The target is an HPt domain-containing protein from an unclassified Pseudomonas.

Target sequence, possibly a single domain of the protein: MDALLLPVALREVFISTLRADIQRIEIALDTGNTLHAAQCFHSVAGALGVVNALPLARACVELENQLREQRPGSGLELQARQLAQRLTLFLDQLEQ

Starting nanobody, numbered sequentially rather than by an antibody scheme: DVQLVESGGGLVQPGGSLRLSCAYSGSVDKVNAVDWYRQAPGKERELVAGILFRRGGRADSTNYADSVKGRFTISRDSAKNTVYLQMNSLKPEDTAVYYCNAFILRLVEEYDYWGQGTQVTVSS

Here is the predicted structure of the unmutated complex.
């Protein structure tokens, strides 16, 4: 059973913090700063792990590692944007 | 459970256009995103474009691979449960089988559903 470990009192701060991180990811990708994007995914992975959102947390760790390796022509930017969209969806679901 | 059917593929000359359709059915109200992938012979499947269905009055979010940006447009018609990929200025390197994928997130659970694909061939 997948249950989220997020106290109700912390929900708004958790959501607003992660939305800011997602925005930082988007800006980093827009400006070609892949190291900063990787740093933001690292922070997001940590927060997701604490609340037991493990599939998304693992995806963030994997993408962080790939971004730090920086393979030319790998399509990593689009994959990173897709993951950011999935994180946005996750937060939208928490907000409702 | 979601079923997807792609259509609209075919043979087209360089510079031509095609519109692909991805009709999804079943638990359609649960679909959160639809992504288009393509796979050319001998190559790995690659993500081409995606659309995220946002709720609460938020606009849908779209993204594109650099190789198709400015030429391809992804859109949806929610009344028809269909996502479109408008493909303009087609090049031989766009030749591939195109697949759509429906993504469902139910809090911490993720589900992906795939169509069977539709062939796009760009050739003189």

All structures and binding outcomes described here are computed predictions, not measurements.

## Mutant 1: N32Y

In the starting design, which is the first reference, N32 of CDR1 rests against the target's L89. N32Y is strongly disfavored by the calculation, and the mutant cannot be placed reliably on the target. A bulky ring may not fit where the small amide sits.

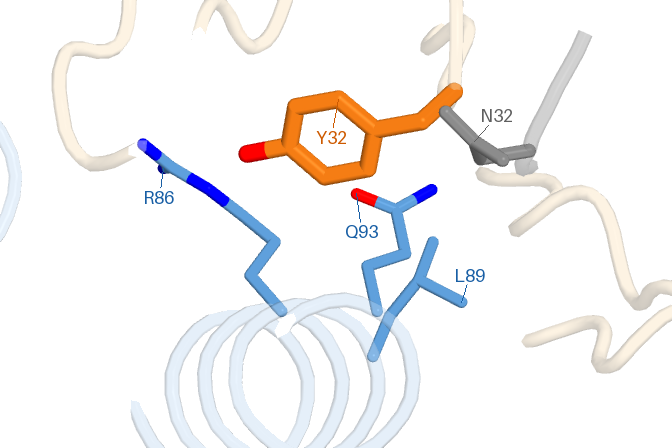
N32Y near target R86, L89 and Q93, with the old side chain in gray, the new one in orange and target residues in blue. Only one of the repeated predictions is pictured each time, with dashes for its possible hydrogen bonds; a bond that most other predictions lack is treated as absent in the text.

## Mutant 2: R106S

R106 in CDR3 only grazes the target's Q93. The calculation strongly disfavors serine here and finds no dependable binding mode. So light a contact does not explain the loss, though arginine might help the loop keep its shape.

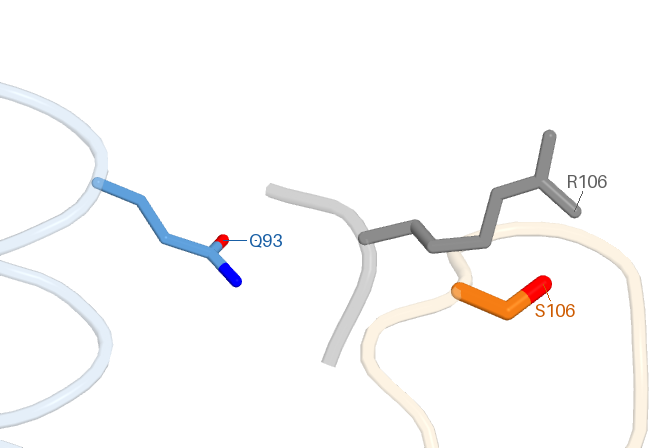
R106S near target Q93, with the mutant laid onto the reference's pose.

## Mutant 3: L52F

L52 in CDR2 lies against Q85 and L89 on a target helix. L52F is favored by the calculation and becomes the reference. The ring contacts target Q85 and R86, and elsewhere the binder's L107 gains contact with target F90. A flat, somewhat larger hydrophobic group may cover this part of the helix better.

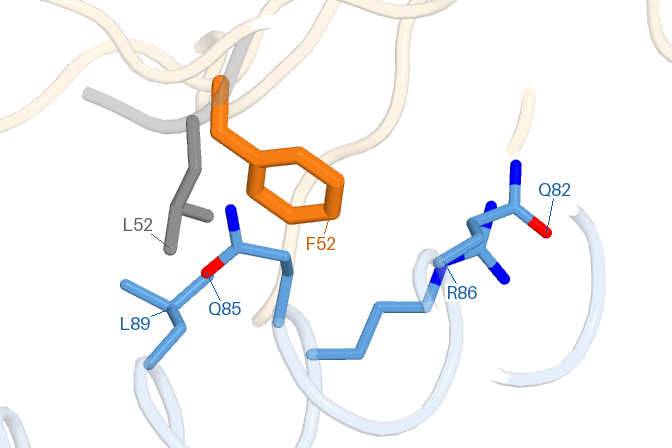
L52F beside target Q82, Q85, R86 and L89.

## Mutant 4: R55K

R55K exchanges one positive side chain for another at a CDR2 position with no consistent target contact. The calculation is indifferent, so R55 stays. Lysine just brushes the target's Q96, and there seems to be little to gain or lose here in this reference.

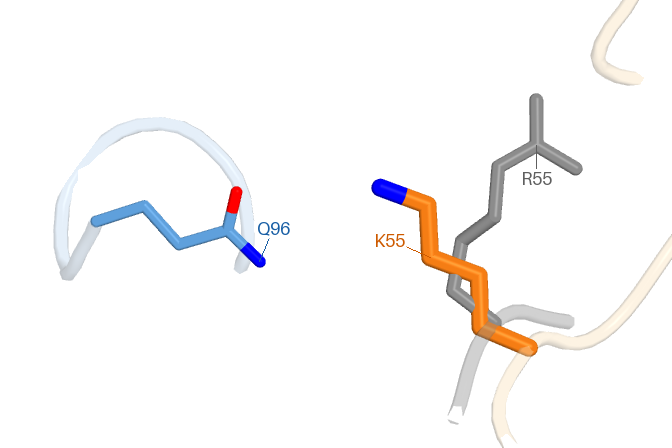
R55K near target Q96.

## Mutant 5: L105K

L105 in CDR3 nestles against target L89, F90 and Q93, with a backbone hydrogen bond to Q93. Lysine in its place is strongly disfavored, leaving no credible model of the complex. The likely cost is forcing a charge, which prefers water, onto a largely hydrophobic patch.

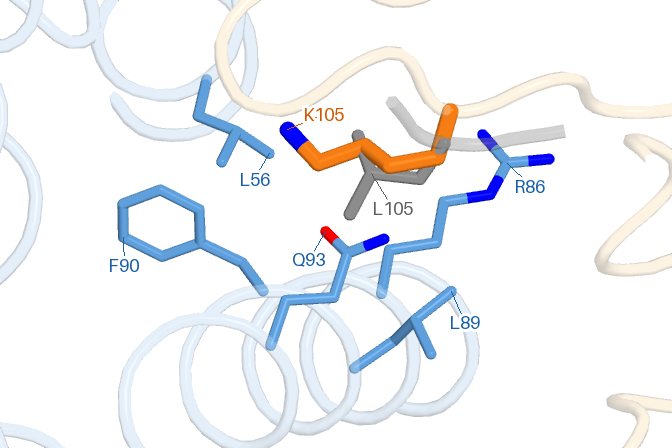
L105K among target L56, R86, L89, F90 and Q93.

## Mutant 6: L105V

L105V shortens the same binder side chain while keeping it hydrophobic opposite target L89, F90 and Q93. The calculation strongly disfavors the mutation, and L105 is retained. No reliable placement emerges. Valine is shorter and branches closer to the backbone, which suggests that the patch needs leucine's reach and shape as well as its hydrophobicity.

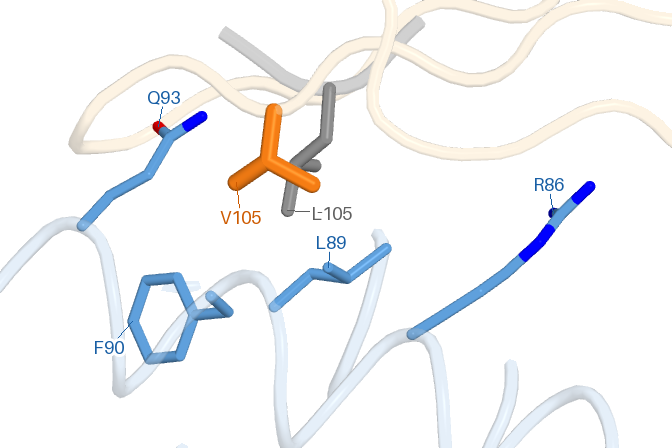
L105V facing target R86, L89, F90 and Q93.

## Mutant 7: V108M

V108 in CDR3 touches the target's L4 and A53. Methionine is disfavored by the calculation, so the reference stands. The longer side chain meets the same partners, and it may pay for ordering its flexible chain without gaining anything in return.

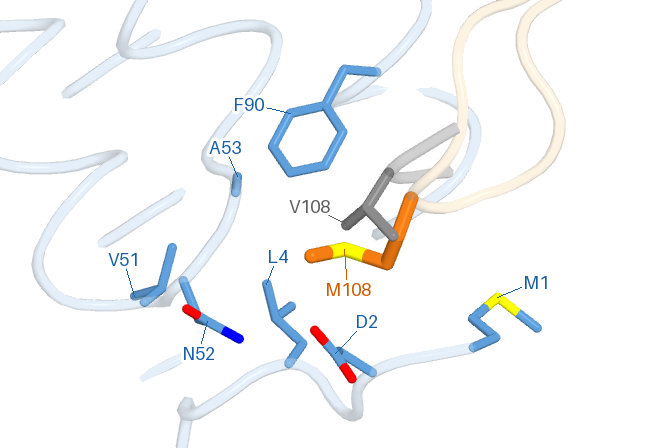
V108M with nearby target residues, including L4, N52 and A53.

## Mutant 8: F52W

F52W enlarges the CDR2 ring that lies on target Q85 and R86. This mutant is strongly disfavored and has no trustworthy bound structure. Since the site accepts both leucine and phenylalanine, tryptophan's double ring probably exceeds the available space.

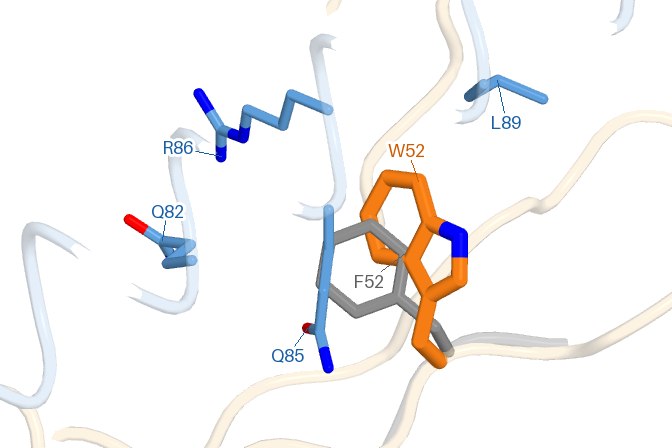
F52W beside target Q82, Q85, R86 and L89.

## Mutant 9: R106S

R106S is now made in the reference carrying F52, where the arginine still only skims target Q93. Again the calculation strongly disfavors it and cannot settle on a complex. The same result in two backgrounds strengthens the suspicion that R106 has a role its target contacts do not show.

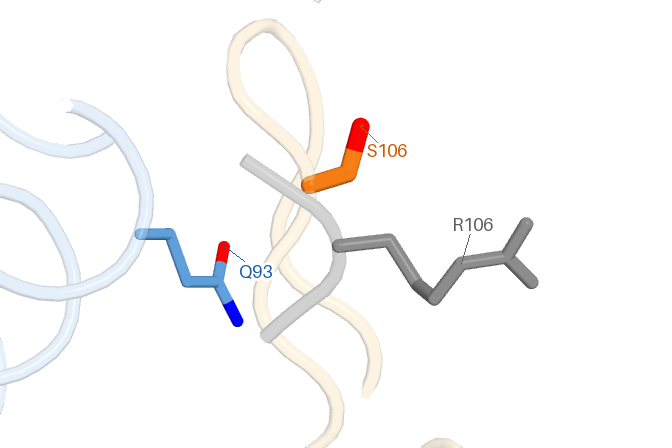
R106S next to target Q93.

## Mutant 10: L107F

L107 in CDR3 contacts target L4, F90 and L94 and has a backbone hydrogen bond to Q93. Phenylalanine is neither favored nor disfavored, and it is not adopted. The hydrogen bond and the L4 contact persist, while the ring trades target F90 and L94 for M1 and A3. The binder's E110 also gains contact with target L56. One set of hydrophobic contacts appears to be worth about as much as the other.

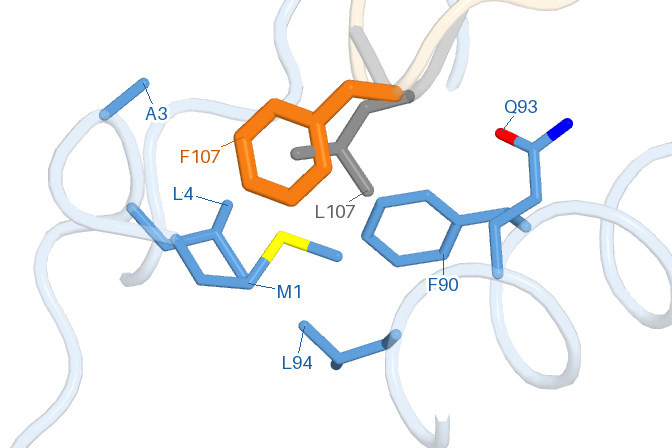
L107F among target M1, A3, L4, F90, Q93 and L94.

## Mutant 11: F103I

F103 in CDR3 leans on the target's R86. With isoleucine here, the design is strongly disfavored by the calculation, and its position on the target becomes uncertain. An aromatic face can pair well with arginine's flat, charged end, and a branched aliphatic group probably cannot stand in for it.

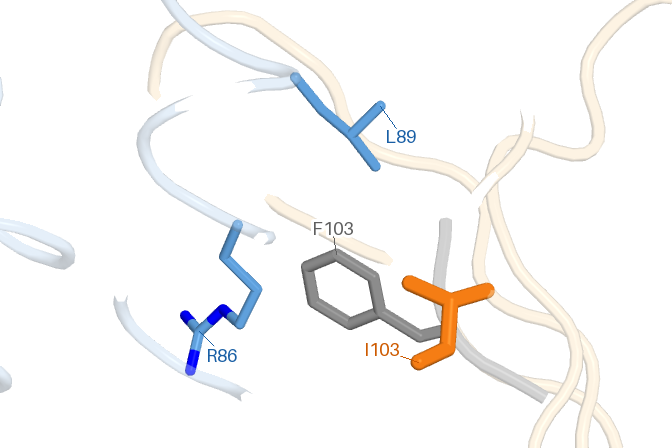
F103I opposite target R86 and L89.

## Mutant 12: V108I

V108I adds a carbon to the CDR3 valine that touches target L4 and A53. The calculation favors it, and the reference now carries L52F+V108I. Isoleucine keeps both partners and also reaches target A3. Unlike methionine, it preserves valine's branch next to the backbone, so it may extend the contact while staying fairly rigid.

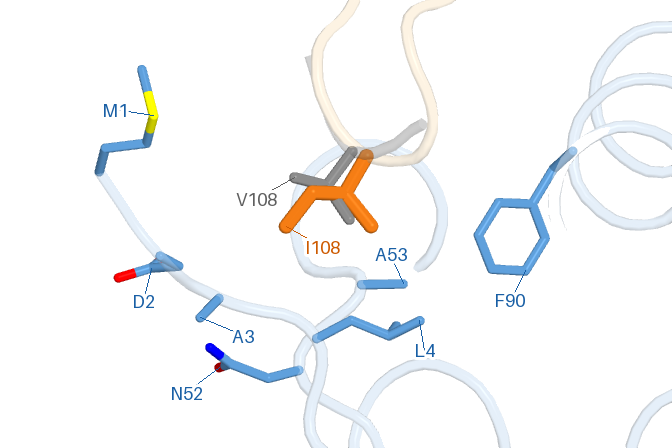
V108I with surrounding target residues, including A3, L4 and A53.

## Mutant 13: D29S

D29S removes a negative charge from a CDR1 position that has no lasting contact with the target. The calculation shows no preference, and D29 remains. Serine finds no steady partner either, as expected for a position outside the interface.

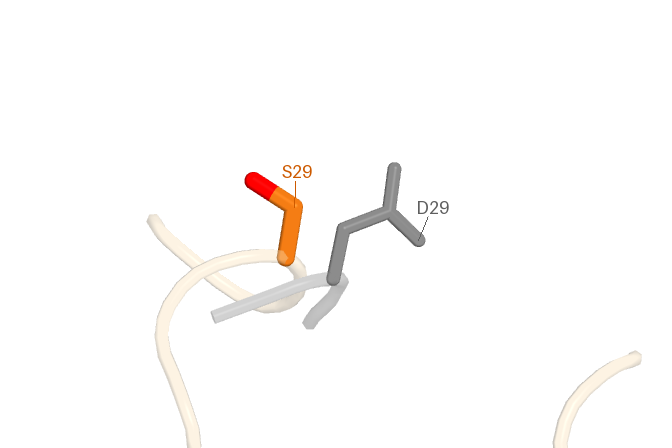
D29S, with no target residue close enough to draw.

## Mutant 14: R106L

R106L puts a hydrophobic side chain in place of the CDR3 arginine that lightly touches target Q93. It is disfavored, though less severely than serine was, and R106 is kept. Leucine makes the same faint contact, so the contacts offer no explanation. Its greater length compared with serine may replace part of what arginine gives the loop.

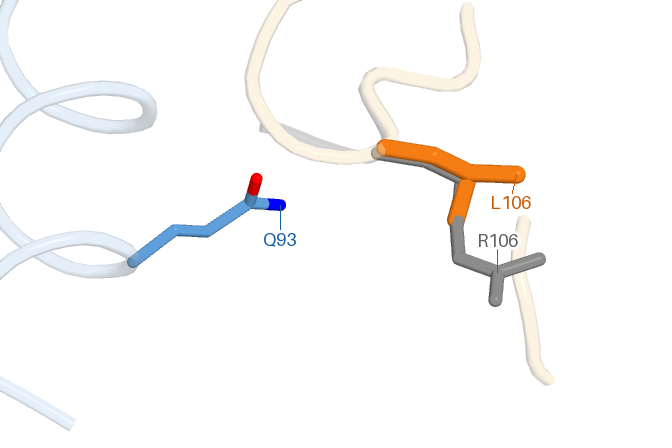
R106L next to target Q93.

## Mutant 15: N32R

N32R brings a long, positive side chain to the CDR1 position that rests on target L89. The calculation strongly disfavors the change and yields no convincing complex. Arginine and tyrosine differ in chemistry but are both much larger than asparagine, making crowding a plausible shared cause.

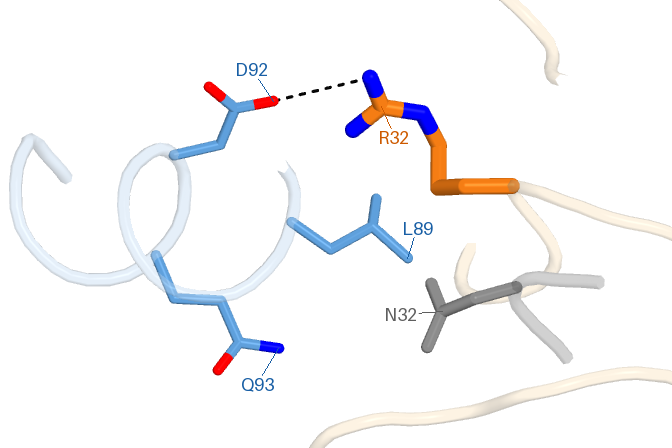
N32R near target L89, D92 and Q93.

## Mutant 16: A33I

A33, the next residue in CDR1, makes no steady contact with the target. A33I is strongly favored by the calculation and joins L52F+V108I in the reference. Isoleucine reaches target Q85, R86 and L89, apparently filling a gap over the helix that alanine's methyl group leaves open. Although glutamine and arginine have polar tips, their carbon stems offer surface for hydrophobic packing.

Nearby contacts adjust as well. The binder's F52 moves from target R86 to T88 and L89. Binder S61 gains a backbone hydrogen bond to target Q85 as binder N63 loses its bond to that residue, and L107 in CDR3 leaves target F90.

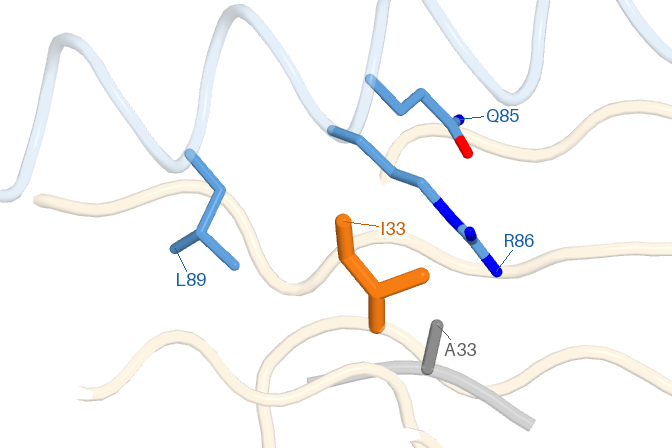
A33I facing target Q85, R86 and L89.

## Mutant 17: F52L

F52L restores the original CDR2 residue where phenylalanine now covers target Q85, T88 and L89. The two come out about even in the calculation, so F52 stays. Leucine touches the same residues, and binder R58 gains a salt bridge to target D92. Meanwhile binder D35 loses its bridge to target R86, and binder F103 loses contact with target L89. The ring's earlier advantage seems to depend on context, perhaps because I33 now supplies similar packing.

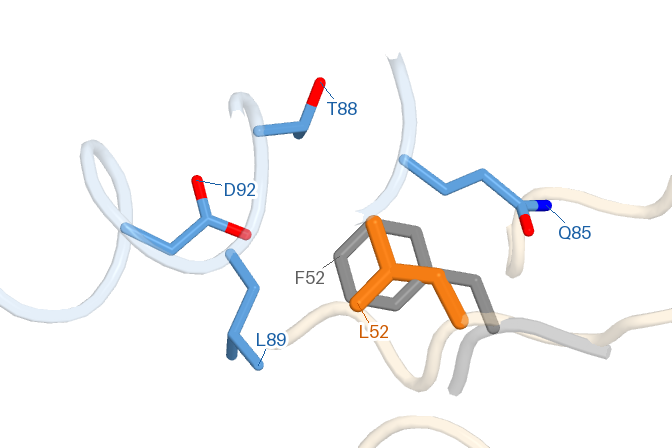
F52L beside target Q85, T88, L89 and D92.

## Mutant 18: D35N

D35 in CDR1 forms a hydrogen bond with target Q82 and a salt bridge with target R86. Asparagine, similar in size but neutral, is disfavored by the calculation and is not kept. It makes neither bond and only grazes Q82, while the binder's E110 loses a hydrogen bond to the backbone of target L56. The negative charge is probably what suits aspartate to this site.

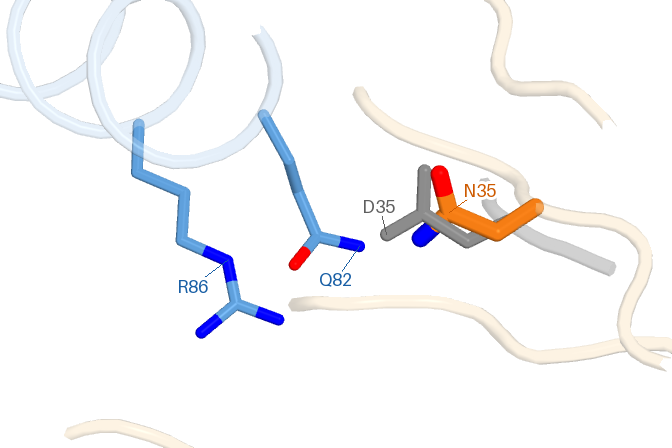
D35N opposite target Q82 and R86.

## The resulting design

The best design overall is mutant 16, which carries A33I+L52F+V108I. It is strongly favored by the calculation over the starting nanobody, and its interface is predicted with confidence.

Final sequence: DVQLVESGGGLVQPGGSLRLSCAYSGSVDKVNIVDWYRQAPGKERELVAGIFFRRGGRADSTNYADSVKGRFTISRDSAKNTVYLQMNSLKPEDTAVYYCNAFILRLIEEYDYWGQGTQVTVSS

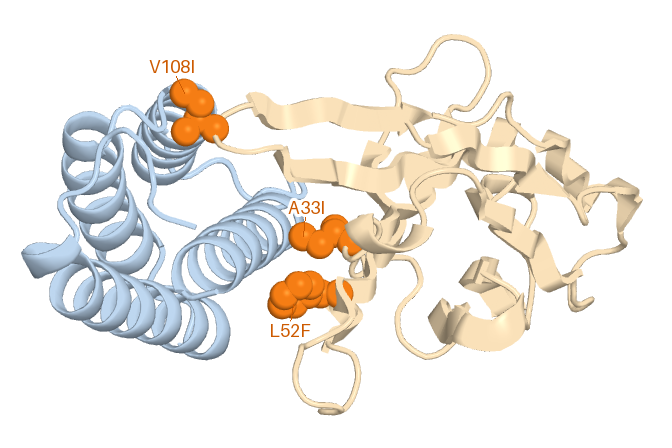
The whole final complex, with the target in pale blue, the binder in pale orange and side chains that differ from the start as orange spheres.

## What the target wants

The predictions favor a binder that covers the target helix from Q82 to Q93 with closely fitting hydrophobic side chains. On the binder, that means isoleucine at 33 over target Q85, R86 and L89, phenylalanine at 103 against R86 and L89, and leucine at 105 on L89, F90 and Q93. Position 52 takes phenylalanine or leucine once I33 is present. Isoleucine is preferred at 108, although it is not among the steady contacts in the final model.

Around this core, the predictions favor a negative charge at binder position 35, facing target Q82 and R86. The final model also pairs binder D112 with target R86, binder Y37 with target Q82, and binder R55 with target D92 and E95, though no mutant tests those pairings. The changes tried at 29, 55 and 107 make little difference.

The predictions argue against bulky residues at 32, tryptophan at 52, methionine at 108, a charged or shortened side chain at 105, and removing the ring at 103 or the charge at 35. They also favor keeping R106, even though it hardly touches the target.